A nanobody against the cell fate regulator YlbF

The target is YlbF from Eubacteriales, a cell fate regulator of the YheA/YmcA/DUF963 family. The site considered here is almost entirely helical and mixes hydrophobic side chains with glutamines and charged residues.

Target sequence, possibly a single domain of the protein: MAKIDAALDLCVELGKILSETEEFQKMKEAEANLLHGEEARALVEGLQALQMEIQKKKLAGLQLTEEDKKRMQETEAKALANPLVKASFEAHEKFQGVMSLVSTKIREGINSNSQQMPTDEEEEEDLN

Starting nanobody (VHH), 117 residues: QVQLQESGGGLVQAGGSLRLSCKASGIFFFHYPTTWYRQAPGKERELVALITLFGTTDTVDSVKGRFTISRDNVQNTVYLEMNNLKPEDTAVYYCNALGLYSSSDYWGQGTQVTVSS

All structures here are computed, and every effect on binding is a prediction drawn from them rather than a measurement. Numbering runs sequentially along each chain, without an antibody scheme. Each design makes its substitutions in the binder, working from the best design so far.

The first design changes L to I at position 53, in CDR2, and ranks better than the start. The starting nanobody cannot be placed reliably on the target, whereas I53 now rests against target V44 and Q48, and its backbone forms a hydrogen bond with Q48. The β-branched side chain may fit this helical surface better or steady the loop, though there is no earlier pose for comparison. I53 is carried forward.

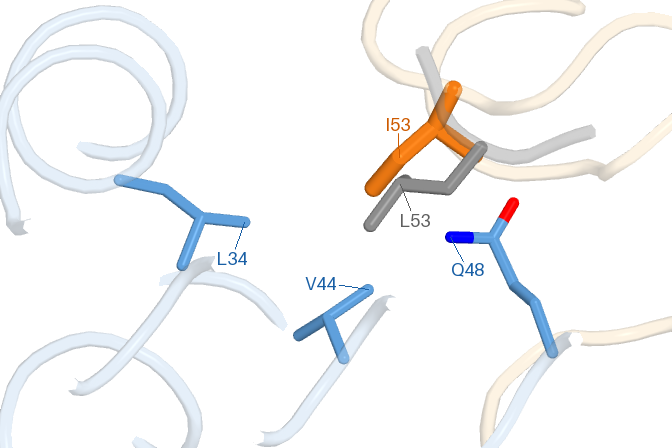
L to I at position 53 with target L34, V44 and Q48, showing the old side chain in gray, the new one in orange and target residues in blue. Only one of the repeated predictions is pictured each time, with dashes for its possible hydrogen bonds; the text goes by what most predictions agree on, which may be fewer bonds.

Substituting Y to S at position 32, in CDR1, is predicted to weaken binding. Y32 only grazes target H92, yet with serine the complex has no dependable pose. So small a contact hardly explains the loss, and the ring may instead help to shape the loop. Y32 stays.

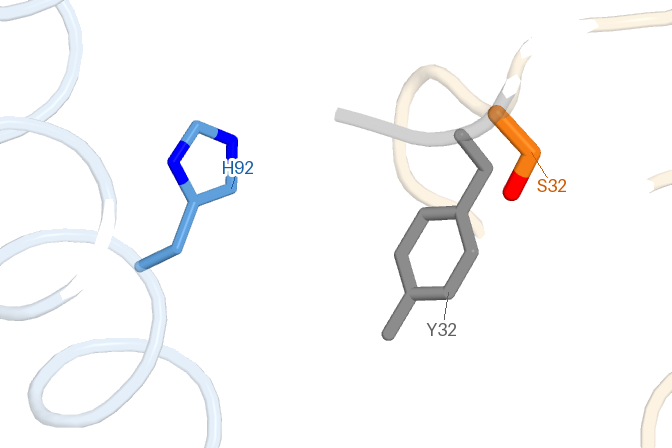
Y to S at position 32, with target H92.

The next design pairs Y to R at position 32 with G to H at position 99, in CDR3, and ranks far worse. Before the change, the G99 backbone is hydrogen-bonded to target Q51 and Y32 brushes target H92; afterward the binder's placement is uncertain. The new charge or the added bulk in CDR3 could be responsible, and neither substitution is kept.

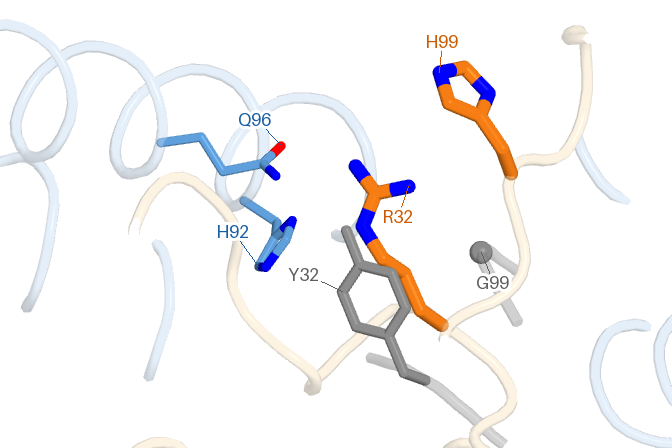
Y to R at position 32 and G to H at position 99, with target H92 and Q96.

Changing F to V at position 30, in CDR1, together with T to S at position 52, in CDR2, gives a predicted loss. F30 lies against target E31 and L35, and T52 against target Q48. Both replacements are smaller, and no reliable pose remains. Lost packing surface is a plausible cause, though it cannot be assigned to either position, and both revert.

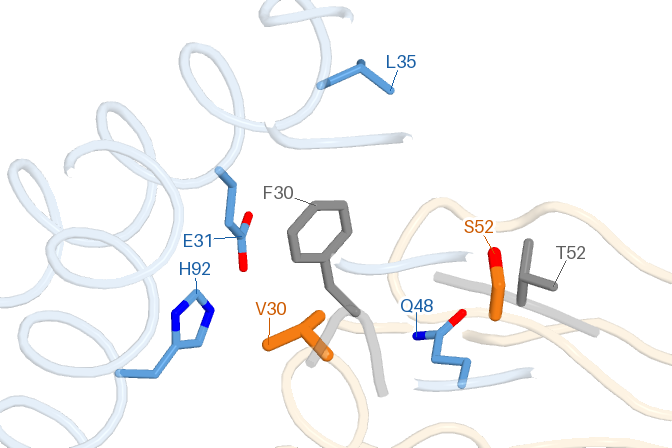
F to V at position 30 and T to S at position 52, with target E31, L35, Q48 and H92.

With F to L at position 28 and P to D at position 33, both in CDR1, the design ranks far worse. F28 contacts target M27 and F95, and P33 meets target Q48, but the variant finds no well-defined position on the target. Removing an aromatic ring from a hydrophobic patch could be costly, as could bringing a carboxylate into a packed surface. The pair is discarded.

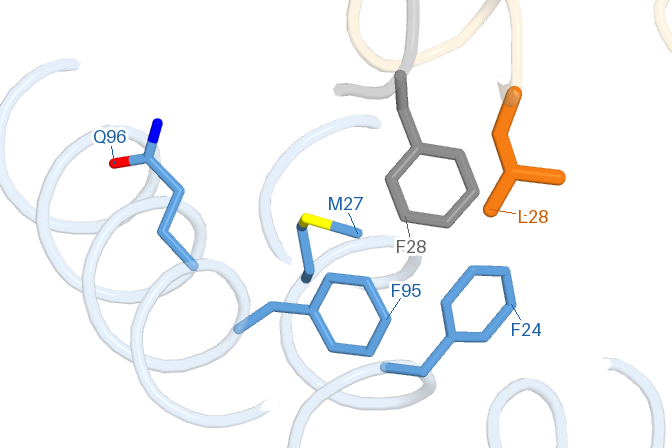
F to L at position 28, with target F24, M27, F95 and Q96.

The substitution L to A at position 50, in CDR2, leaves predicted binding about the same. Leucine presses against target M52, which alanine scarcely reaches. Elsewhere, binder F30 gains target L34, while binder H31 loses its hydrogen bond and packing with target E31. Either the leucine contributes little or these shifts offset one another. The best design so far retains L50.

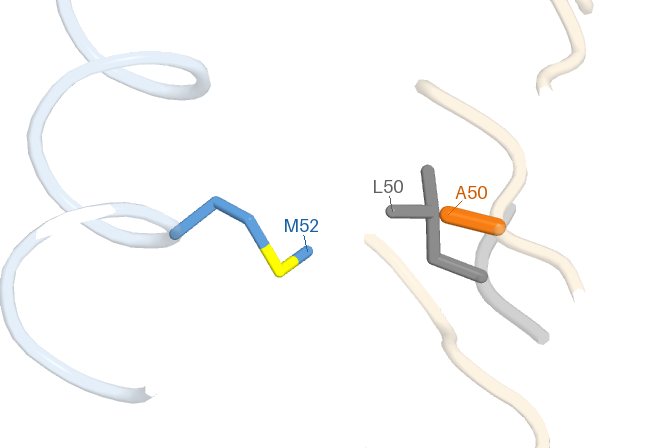
L to A at position 50, with target M52.

Changing P to L at position 33 is predicted to strengthen binding. Leucine keeps the contact with target Q48 and extends to M52, whose flexible, nonpolar side chain is a natural partner for it. The backbone of binder G26 also gains a hydrogen bond to target Q96, while framework Y37 loses one to target Q55. The wider hydrophobic contact is a likely source of the gain, and L33 joins I53.

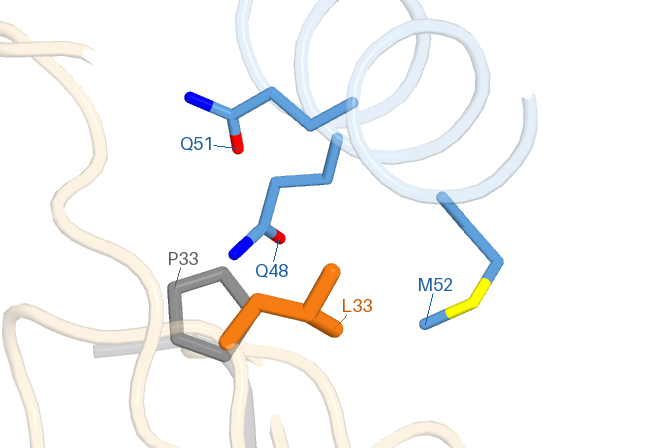
P to L at position 33, with target Q48, Q51 and M52.

A design with I to R at position 53 ranks worse. Arginine forms a hydrogen bond to target S88 but gives up the packing against V44 and Q48 and the backbone bond to Q48. In CDR1, F28 loses target M27, F30 loses target L35, and H31 loses its hydrogen bond to target E31. A long, charged side chain seems a poor exchange for a compact hydrophobic one here, so I53 remains.

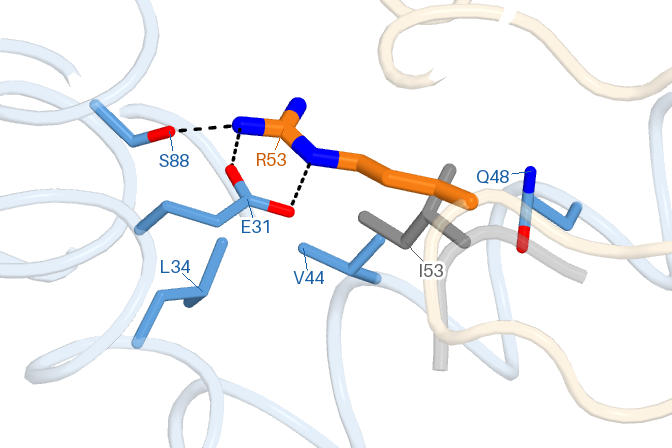
I to R at position 53, with target E31, L34, V44, Q48 and S88.

The substitution L to Y at position 50 brings a large predicted gain. Tyrosine sits against target M52, as leucine does, and the only other change is that binder F54 loses contact with target E45. These contacts do not account for the size of the effect, although aromatic rings often pair well with methionine and may cover it more fully than leucine or alanine can. Y50 is adopted.

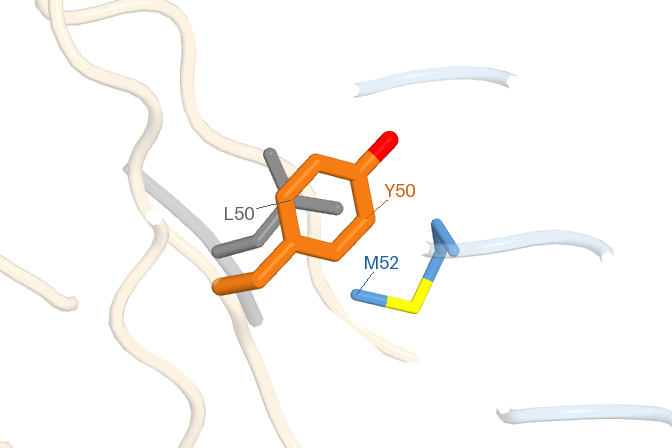
L to Y at position 50, with target M52.

In CDR3, G to A at position 99 and Y to K at position 101 together rank better. A99 preserves the backbone hydrogen bond to target Q51. Y101 touches target E76, L80 and F89, whereas K101 at this stage touches only L80. Meanwhile binder H31 trades its hydrogen bond to target E31 for one to S88 and settles against S88 and F89, and binder Y32 loses target H92. This rearrangement may underlie the gain, but neither substitution can be credited alone. Both are carried forward.

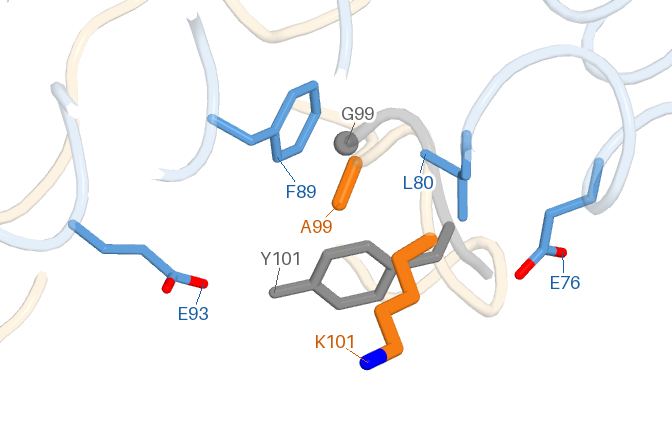
G to A at position 99 and Y to K at position 101, with target E76, L80, F89 and E93.

Changing F to L at position 30 is predicted to weaken binding greatly. Phenylalanine now spans target E31, L34 and L35, while leucine reaches only E31. The neighboring binder residue H31 also loses its hold on target S88 and F89. Hydrophobic character alone appears insufficient, and the ring's reach may help to position the loop. F30 is retained.

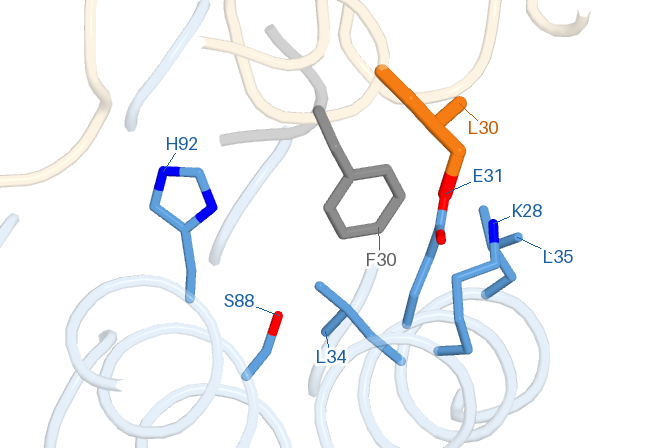
F to L at position 30, with target K28, E31, L34, L35, S88 and H92.

Combining T to M at position 34, in CDR1, with S to D at position 104, in CDR3, yields a predicted gain. Neither position makes lasting contact with the target before or after. Elsewhere, binder Y37 gains packing against target Q55, and binder T52 and T56 form hydrogen bonds to target E45 and R41, respectively, while binder F28 loses target M27. The effect is presumably indirect, perhaps through loop conformation, and cannot be divided between the substitutions. Both enter the best design so far.

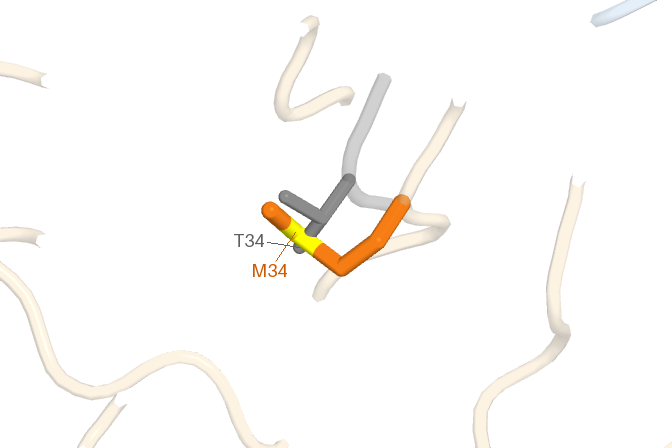
T to M at position 34, with no target residue near enough to be drawn.

With F to D at position 30, the design ranks far worse. Aspartate forms a salt bridge with target K28, but it abandons the packing against E31, L34 and L35 and puts a negative charge near E31. The hydrogen bonds from binder I53 to target Q48 and from binder T56 to target R41 disappear, as does the contact of binder L100 with target L47. The salt bridge apparently cannot repay these costs, and the substitution is dropped.

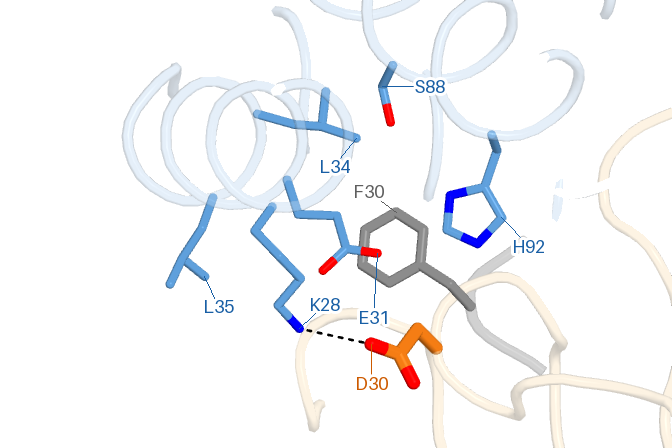
F to D at position 30, with target K28, E31, L34, L35, S88 and H92.

The opposite charge, F to K at position 30, produces a large predicted loss. Lysine leaves the patch that phenylalanine covers and lies near the like charge of target K28. Binder H31 shifts from target S88 and F89 back to E31, and framework L47 gains target K56. Since both charges fare poorly, the missing ring probably matters more than the sign of the charge. F30 stays.

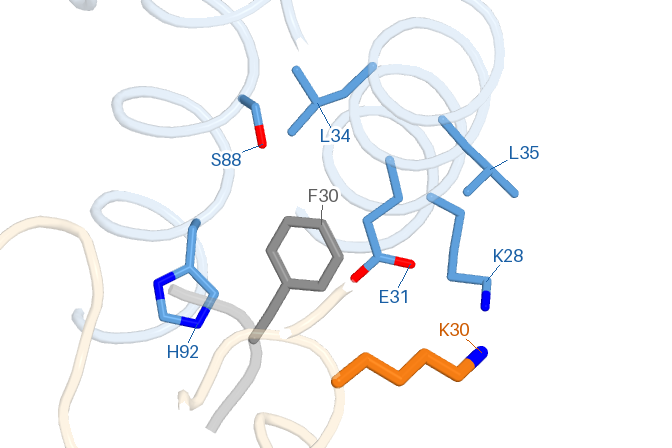
F to K at position 30, with target K28, E31, L34, L35, S88 and H92.

Substituting H to F at position 31 is predicted to weaken binding. Phenylalanine lies against target S88, F89 and H92, just as histidine does, but it cannot make the hydrogen bond to S88. With the packing partners unchanged, the comparison suggests that the polar ring nitrogen is valuable. H31 is kept.

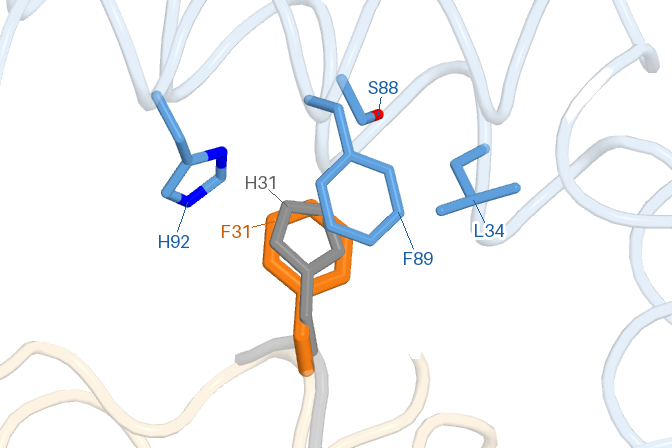
H to F at position 31, with target L34, S88, F89 and H92.

A design with F to A at position 30 ranks far worse. The methyl group makes only glancing contact with target E31 and none with L34 or L35. Binder H31 loses target F89 and regains its bond to E31, binder T52 exchanges its bond to target E45 for packing against Q48, and binder T56 loses its bond to target R41. Removing the ring thus seems to disturb CDR2 as well as CDR1, and the substitution is not taken up.

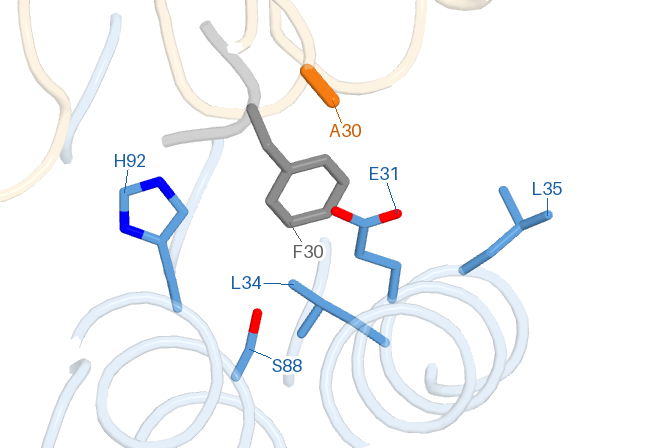
F to A at position 30, with target E31, L34, L35, S88 and H92.

The best design overall carries L33, M34, Y50, I53, A99, K101 and D104. It ranks far better than the start, and its interface is predicted with confidence.

Final sequence: QVQLQESGGGLVQAGGSLRLSCKASGIFFFHYLMTWYRQAPGKERELVAYITIFGTTDTVDSVKGRFTISRDNVQNTVYLEMNNLKPEDTAVYYCNALALKSSDDYWGQGTQVTVSS

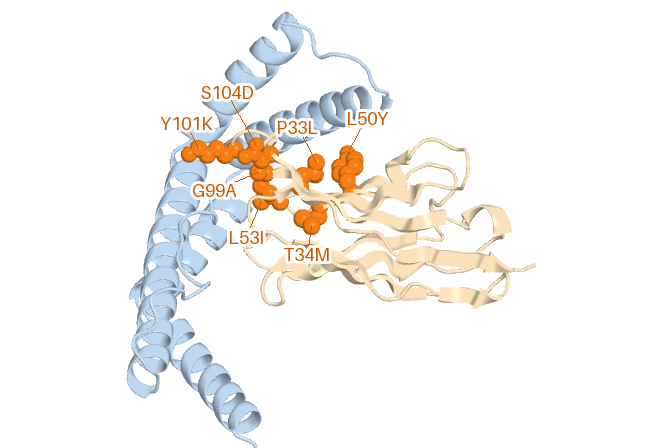
The final complex, with the target in pale blue, the binder in pale orange and the side chains that differ from the start as orange spheres.

The predictions favor a binder that covers this target's hydrophobic patches with well-fitted side chains. In CDR1 they favor phenylalanine at position 30 against target E31, L34 and L35, histidine at 31 for both packing and a hydrogen bond to target S88, and leucine at 33 against target Q48 and M52. In CDR2 they favor tyrosine at 50 on target M52 and isoleucine at 53 on target V44 and Q48. The pairs A99 with K101 and M34 with D104 are supported only as pairs.

Other contacts in the final model are not tested individually. Binder F28 meets target H92 and F95, and binder F54 and L100 cover the surface around target V44. Binder Y37 and CDR3 supply hydrogen bonds to target Q55, CDR3 also bonds to target Q51, and the CDR2 threonines bond to target R41 and E45.

The predictions disfavor smaller or charged residues at position 30, arginine at 53, a ring without hydrogen-bonding ability at 31, and serine in place of tyrosine at 32. On this surface, a new salt bridge or hydrogen bond is not expected to make up for lost hydrophobic packing.